# Minibinder interface review: a Phycisphaerae Nudix hydrolase

The target is a Nudix hydrolase domain-containing protein from unclassified Phycisphaerae.

Target sequence: MQTPVREGVVIVVVRDSRFLVIRRAAGILAGGAWCFVGGAIESGESQPAAAAREFHEEIGGRIRPIRKVWESCPSPTLKLHWWLAELNGEALRANPAEVAEFRWCTADEIERLEGLLPGNREFLTLLAQGELTL

Starting binder: KVEEKYEELKEFMEKVMKEFGPNLTKDEKKELLSKLYEVINFFPDFDIDEIYEFLKVTAEYFVEQLEKKRKKKKKKKKRRRR

The two are predicted to dock like this:
């Protein structure tokens, strides 16, 4: 029997040429790793709804999803939909069960972070090469 | 609950690395481990009956793509020397 494909969203928020990234909480798997905010799409949930829900669950703010900018497949079992979004001006508050901290970083700063997940690095490379536009 | 799932997942990760890792360099093992974590990051609940299969499929795919890249690089090196 074939393993089913799961789908997720990754949320790209940009402010003043900086991206919002999070460091995963120490007590969860891959704790301490850096990544963009993201999570699984739930049954019956649209991609923009999943993006807004995951963002709020992890760091407390509200976003307006703008458009999908990329699709990635880290494995045959996982498809990720990358969405550009903007903050609605609300204060952010990391959920300490999942997020140890968040940071606004330039692409160069993100590439120097220890433990950056590989799909996030690929995104930045494609963006720098002009193969993706925000 | 979370601690128990974490230990079980750690065992699965070790099994996958033991099965698929012996022919990988240190950097390649690091990359594989990171990809396994990336896949796990998108499972909001651990369904233990599924997670091992997802990890295995991911590792199999990684090794297959790596072997394709290794063959491509060896071909290019031979051509440049001529």
């Amino acid at each position: 029997m074939q393993t089913p494909v799961r789908e997720g969203v990754v949320i790209v928020v940009v402010r003043d040429s900086r991206f919002l990234v999070i460091r995963r909480a120490a007590g969860i798997l891959a704790g301490g790793a850096w990544c963009f905010v993201g999570g699984a799409i739930e049954s019956g949930e649209s991609q923009p709804a999943a993006a807004a829900r995951e963002f709020h669950e992890e760091i407390g703010g509200r976003i307006r999803p703008i458009r999908k900018v990329w699709e990635s497949c880290p494995s045959p079992t996982l498809k990720l939909h990358w969405w550009l979004a903007e903050l609605n001006g609300e204060a952010l508050r990391a959920n300490p069960a999942e997020v140890a901290e968040f940071r606004w970083c330039t692409a160069d700063e993100i590439e120097r972070l220890e433990g950056l997940l590989p799909g996030n690095r690929e995104f930045l490379t494609l963006l720098a090469q002009g193969e993706l536009t925000l | 609950k979370v601690e128990e799932k974490y230990e079980e997942l750690k065992e699965f990760m070790e099994k996958v690395m033991k099965e698929f890792g012996p022919n990988l360099t240190k950097d390649e093992k690091k990359e594989l481990l990171s990809k396994l974590y990336e896949v796990i990051n998108f499972f909001p609940d651990f369904d233990i009956d599924e997670i091992y299969e997802f990890l295995k499929v991911t590792a199999e795919y990684f090794v297959e793509q790596l072997e394709k890249k290794r063959k491509k690089k060896k071909k290019k090196k031979k051509r440049r020397r001529r």

All structures and binding effects described here are computed predictions, not measurements.

## The Leu78–Leu80 surface and the binder's tail

The first design makes Phe42→Ile in the binder's second helix, where the ring lies against target Gly8, Val10, Gly38, Gly39, Leu78 and Leu80. For the binder against the target, the prediction is a large regression from the running best, here the starting design. The variant cannot be placed reliably. Glycines leave backbone exposed, and a flat ring probably covers it better than a short, branched side chain.

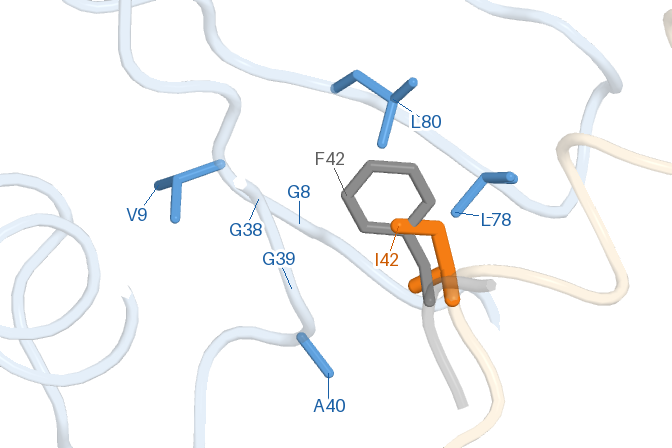
Phe42→Ile beside target Gly8, Gly38, Gly39, Leu78 and Leu80, with the old side chain gray, the new one orange and target residues blue. Each close-up shows one of several predicted models, with close polar atoms joined by dashes; the text counts only contacts that most of the models share.

Next come Ile40→Val and Phe43→Trp, at binder residues touching target Leu29 and Arg6 respectively. Against the running best, the predicted binding advantage goes to the running best. Again no dependable pose emerges. Valine may reach too little or tryptophan may crowd its neighbors, but the effects cannot be separated.

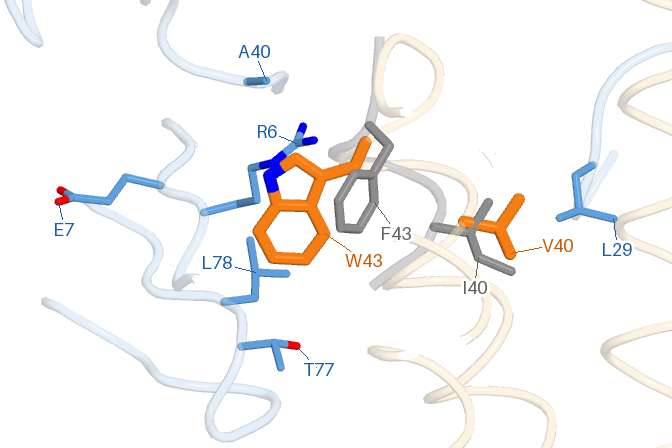
Ile40→Val and Phe43→Trp, overlaid on the earlier pose, near target Arg6, Leu29, Thr77 and Leu78.

Arg80→Lys changes the binder's basic tail, where the arginine has no lasting target contact. Here the mutation keeps predicted binding steady and is not retained. Lysine preserves the charge and also stays clear of the target.

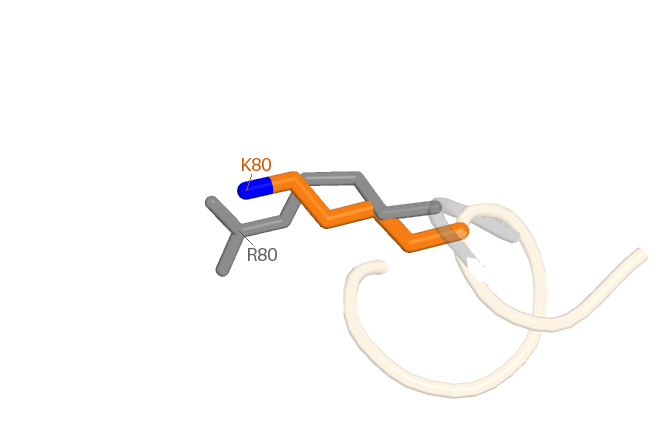
Arg80→Lys, with the old binder overlaid on the new pose and no target residue near enough to draw.

## Around the target's prolines

Lys35→Arg and Phe43→Met replace binder residues resting on target Pro118 and Arg6 respectively. The pair is a predicted improvement on the running best, and both mutations carry forward. Arg35 spans target Pro74 and Pro118, while Met43 only grazes Thr77 and Leu78. Binder Phe46 takes up contact with Arg6, and Phe42 loses Gly8. Arginine's broad end may suit the proline rings, and flexible methionine may let the loop settle, but neither earns the credit alone.

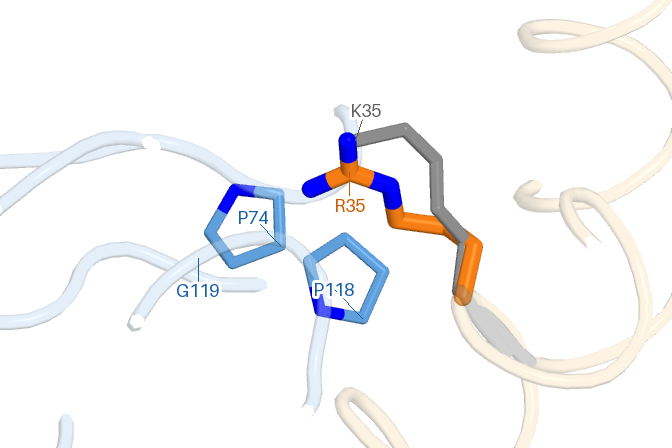
Lys35→Arg beside target Pro74, Pro118 and Gly119.

Val57→Ile enlarges a residue of the binder's third helix that meets target Thr3, Pro76 and Thr77. Predicted binding is a tie with the running best, so valine stays. Isoleucine meets the same partners, while binder Arg35 loses Pro74 and Val39 loses Leu78. The extra carbon seems to add nothing useful.

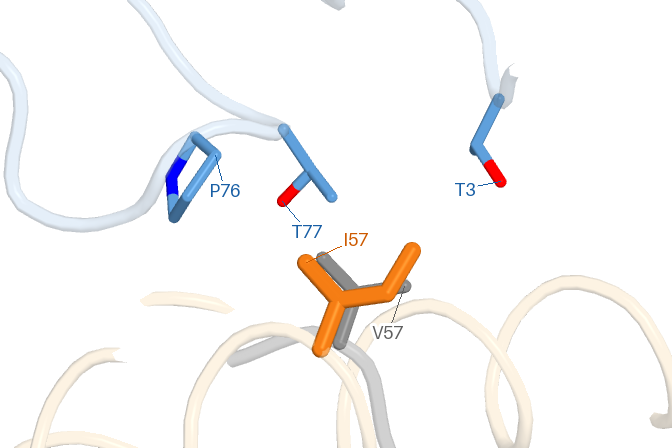
Val57→Ile beside target Thr3, Pro76 and Thr77.

Ile48→Leu alters a third-helix residue with no persistent target contact. Here the mutation leaves modelled binding about level and is dropped. Leucine is similar in size and hydrophobicity and likewise stays out of the interface.

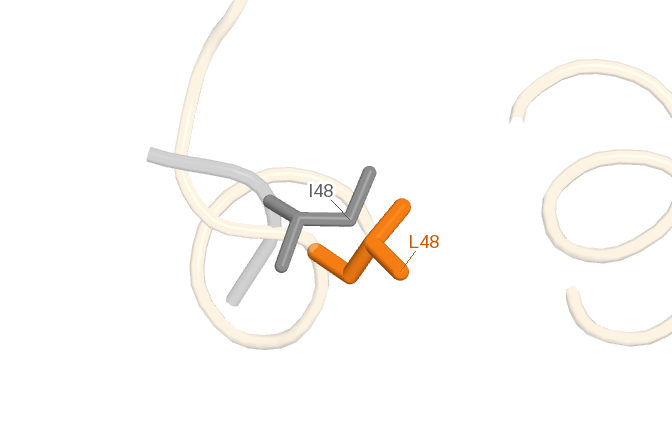
Ile48→Leu, with no target residue near enough to draw.

## The Leu29 loop and the middle of the second helix

Tyr6→Val comes with Glu31→Leu. The tyrosine, in the binder's first helix, leans on target Ile28 and Leu29, while the glutamate has no regular partner. The prediction shows essentially no change from the running best, and neither is kept. Val6 skims target Gly27, Ile28 and Leu29, and Leu31 reaches Pro118. The mutations could be individually neutral or could offset each other.

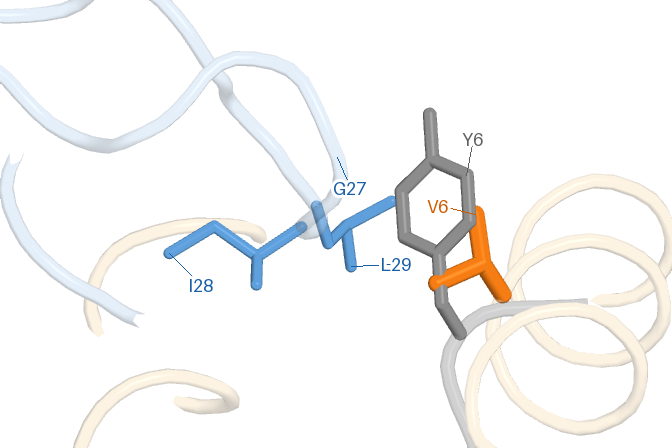
Tyr6→Val beside target Gly27, Ile28 and Leu29.

Phe42→Leu revisits the binder ring, which now covers target Val10, Gly38, Gly39, Leu78 and Leu80. The predicted advantage lies with the running best. Leucine keeps the other partners but misses Val10, and elsewhere binder Arg35 loses Pro74 and Phe54 loses Pro4. With isoleucine also faring poorly, this surface appears to need the ring's reach and flatness as well as its hydrophobicity.

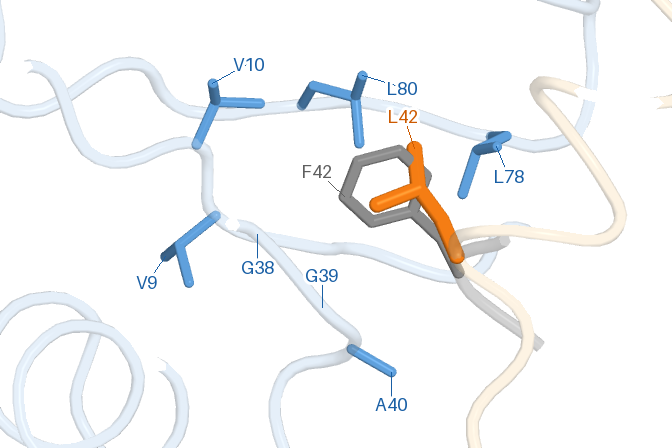
Phe42→Leu beside target Val10, Gly38, Gly39, Leu78 and Leu80.

Tyr6→Ile, made alone, removes the binder ring that contacts target Ile28 and Leu29. Here the mutation holds predicted binding steady and is set aside. Ile6 retains only Ile28, and binder Phe42 regains Gly8. The tyrosine's contact with Leu29 looks dispensable.

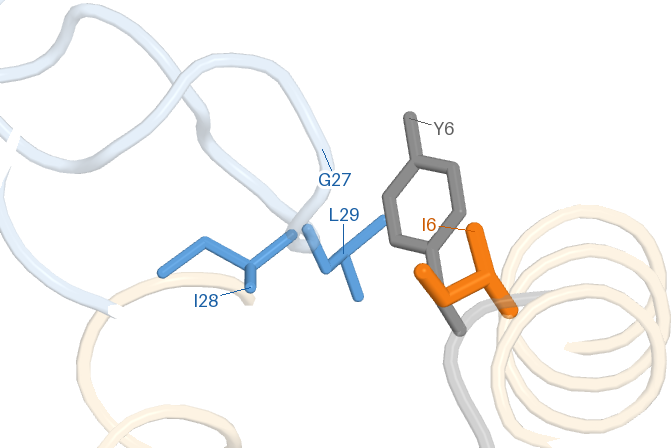
Tyr6→Ile beside target Gly27, Ile28 and Leu29.

Ser34→Met and Asn41→Val replace two polar residues in the second helix. The serine touches target Pro118, and the asparagine hydrogen-bonds to target Arg24. This design is a computed improvement and becomes the running best. Met34 extends across Gly115, Leu117 and Pro118, and Val41 rests against Arg24 without the hydrogen bond. Binder Phe42 recovers Gly8, while Tyr37 leaves Leu29. Burying more nonpolar surface plausibly outweighs the lost bond, though each mutation's share is unknown.

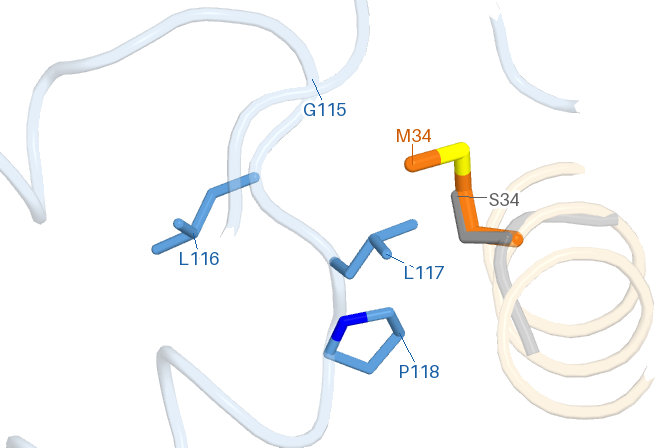
Ser34→Met beside target Gly115, Leu116, Leu117 and Pro118.

## The Gly119 backbone and the Thr77 flank

Glu38→Lys is paired with Met43→Asn. Binder Glu38 contacts target Pro74 and Pro118 and hydrogen-bonds to the Gly119 backbone, while Met43 brushes Arg6 and Thr77. Predicted binding favors the running best by a wide margin. The model finds no trustworthy placement for the variant. Gly119 lies at the start of a target helix, where exposed backbone NH groups generally welcome a carboxylate, and lysine cannot accept their hydrogen bonds. That is a likely cause, but the polar Asn43 may also contribute.

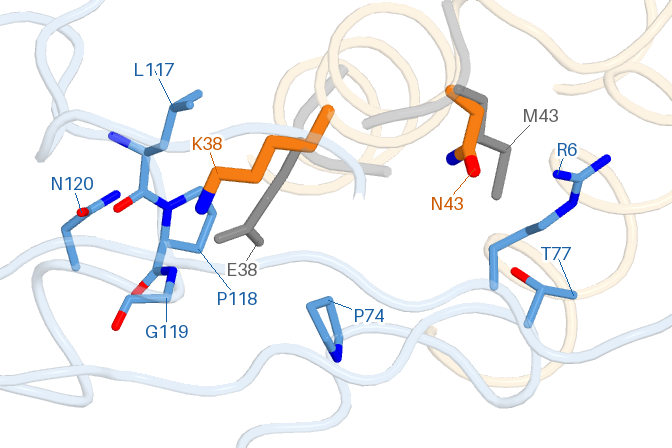
Glu38→Lys and Met43→Asn, overlaid on the earlier pose, near target Arg6, Pro74, Thr77, Pro118 and Gly119.

Phe54→Ile trims a third-helix residue lying against target Thr3, Arg6 and Thr77. Here the mutation raises predicted binding and joins the running best. Ile54 keeps Thr3 and Thr77 but releases Arg6. Binder Val39 gains Pro74 and Ser75, and Val41 gains Leu29, although Glu38 loses Pro74. The smaller side chain may let the neighboring second helix seat more closely.

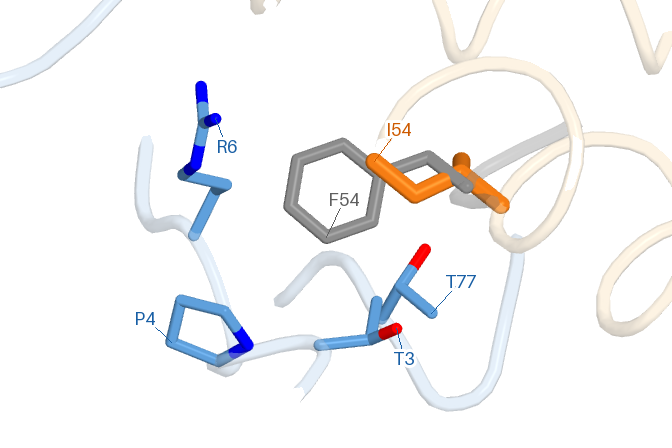
Phe54→Ile beside target Thr3, Pro4, Arg6 and Thr77.

Tyr6→Met accompanies Glu38→Tyr. Binder Tyr6 touches target Leu29, and Glu38 contacts Leu117 and Pro118 while bonding to the Gly119 backbone. The prediction is a large regression from the running best. Met6 keeps Leu29, and Tyr38 spreads over Pro74, Leu80, Leu117, Pro118 and Gly119, but without the hydrogen bond. Binder Met34 loses Leu117, and new hydrogen bonds from Arg35 and Asp45 do not rescue the design. Since position 6 has tolerated other replacements, the missing carboxylate is the likelier cause, though it is not isolated.

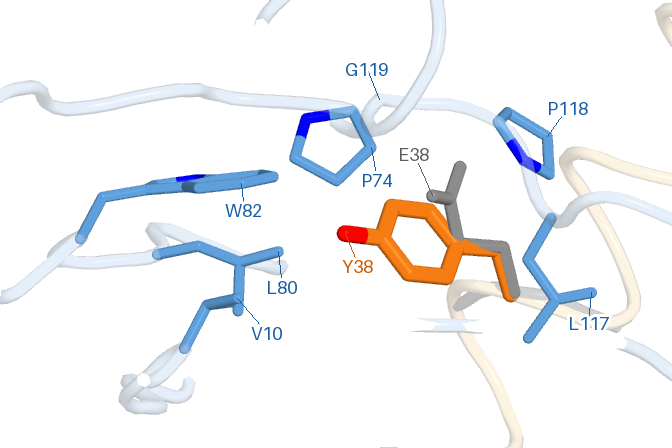
Glu38→Tyr beside target Pro74, Leu80, Leu117, Pro118 and Gly119.

## The edges at Leu29 and Pro76

Tyr6→Val returns on its own, with the binder tyrosine now touching only target Leu29. The predicted advantage goes to the variant, which becomes the running best. Val6 holds no consistent contact. Target Arg6 trades its salt bridge with binder Glu50 for one with Asp45 and hydrogen-bonds to the Phe42 backbone. Binder Glu38 regains Pro74, while Ile40 loses its hold on Leu29 and Ile54 leaves Thr3. The benefit seems indirect, perhaps a small shift in seating. The earlier tie with valine involved a different background and Glu31→Leu, so context may matter.

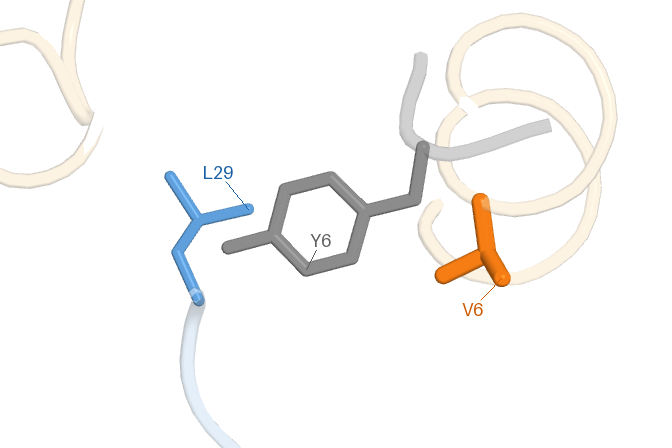
Tyr6→Val beside target Leu29.

Lys1→Met and Val57→Ala change the binder's first residue, which has no settled contact, and the valine resting on target Pro76 and Thr77. Here the pair sharply lowers predicted binding. Met1 remains unengaged, and Ala57 scarcely reaches either partner. Binder Phe42 gains Val10 and Gly38 but loses its backbone bond to Arg6, and Glu38 and Val41 lose Pro74 and Leu29 respectively. Alanine probably underfills a spot that valine or isoleucine can cover, though it is not tested alone.

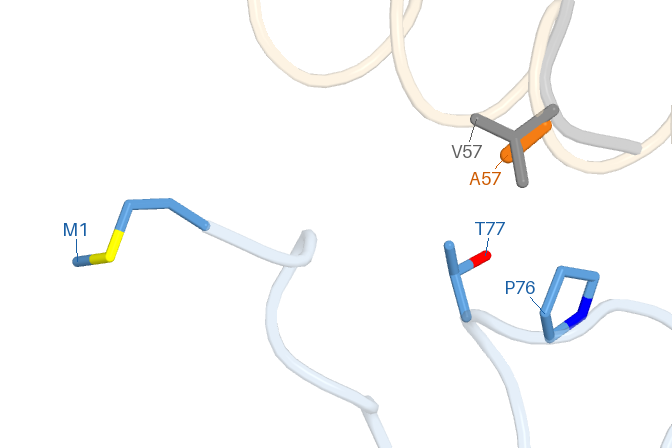
Val57→Ala beside target Met1, Pro76 and Thr77.

Ile40→Ser replaces a second-helix residue that only lightly meets target Leu29. The design is a predicted regression from the running best. Ser40 does contact Leu29, as do binder Val6 and Leu9, but Val41 loses it, Glu38 loses Pro74 and Val39 loses Ser75. The direct contact does not explain the result. Isoleucine may support the binder's own helical packing, which would also fit the earlier setback involving Val40.

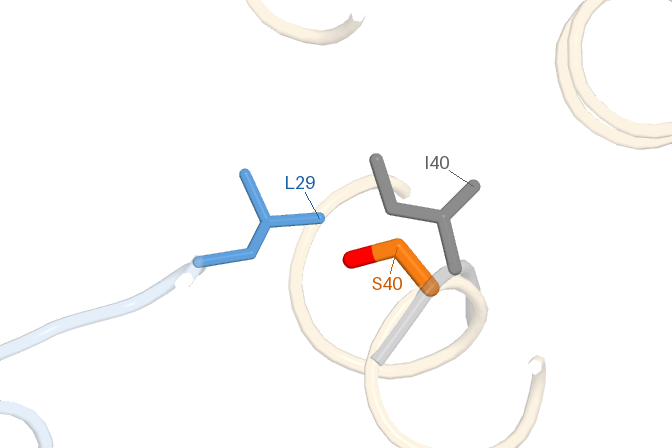
Ile40→Ser beside target Leu29.

## What the target asks of a binder

The best design overall carries Tyr6→Val, Ser34→Met, Lys35→Arg, Asn41→Val, Phe43→Met and Phe54→Ile. It is predicted to bind far better than the starting design, with a confidently modelled interface.

Final binder: KVEEKVEELKEFMEKVMKEFGPNLTKDEKKELLMRLYEVIVFMPDFDIDEIYEILKVTAEYFVEQLEKKRKKKKKKKKRRRR

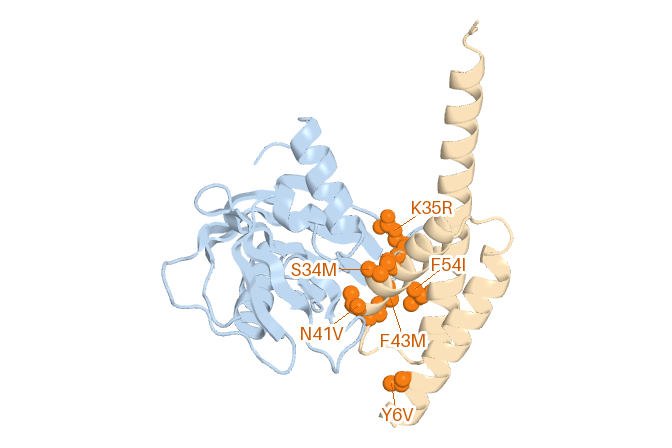
The final complex, with the target pale blue, the binder pale orange and side chains that differ from the start as orange spheres.

The predictions favor a binder centered on its second helix, with Phe42 over the target's Gly8, Gly39, Leu78 and Leu80, and Glu38 accepting a hydrogen bond from the Gly119 backbone. Around these, they favor nonpolar Met34 on target Leu117 and Pro118, Val41 against Arg24 and Leu29, and flexible Met43 by Arg6, Thr77 and Leu78. Binder Arg35 reaches Pro74 and forms a salt bridge with Glu122. These four surrounding residues arrived in pairs, so their individual worth is uncertain.

Along the target's Pro74–Thr77 loop, the predictions favor isoleucine over phenylalanine at binder position 54 and valine or isoleucine at 57. Binder Thr58 hydrogen-bonds to Ser75, Tyr61 covers Pro74 to Pro76, and Asp45 pairs with Arg6, though none of these is tested by mutation. In this background, binder position 6 does better with valine than tyrosine.

The predictions argue against aliphatic replacements for Phe42 and against serine at 40. With less certainty, because the mutations came in pairs, they also discourage giving up the carboxylate at 38, shrinking 57 to alanine, or placing tryptophan or asparagine at 43. Conservative swaps away from the interface, as at 48 and 80, bring no predicted gain.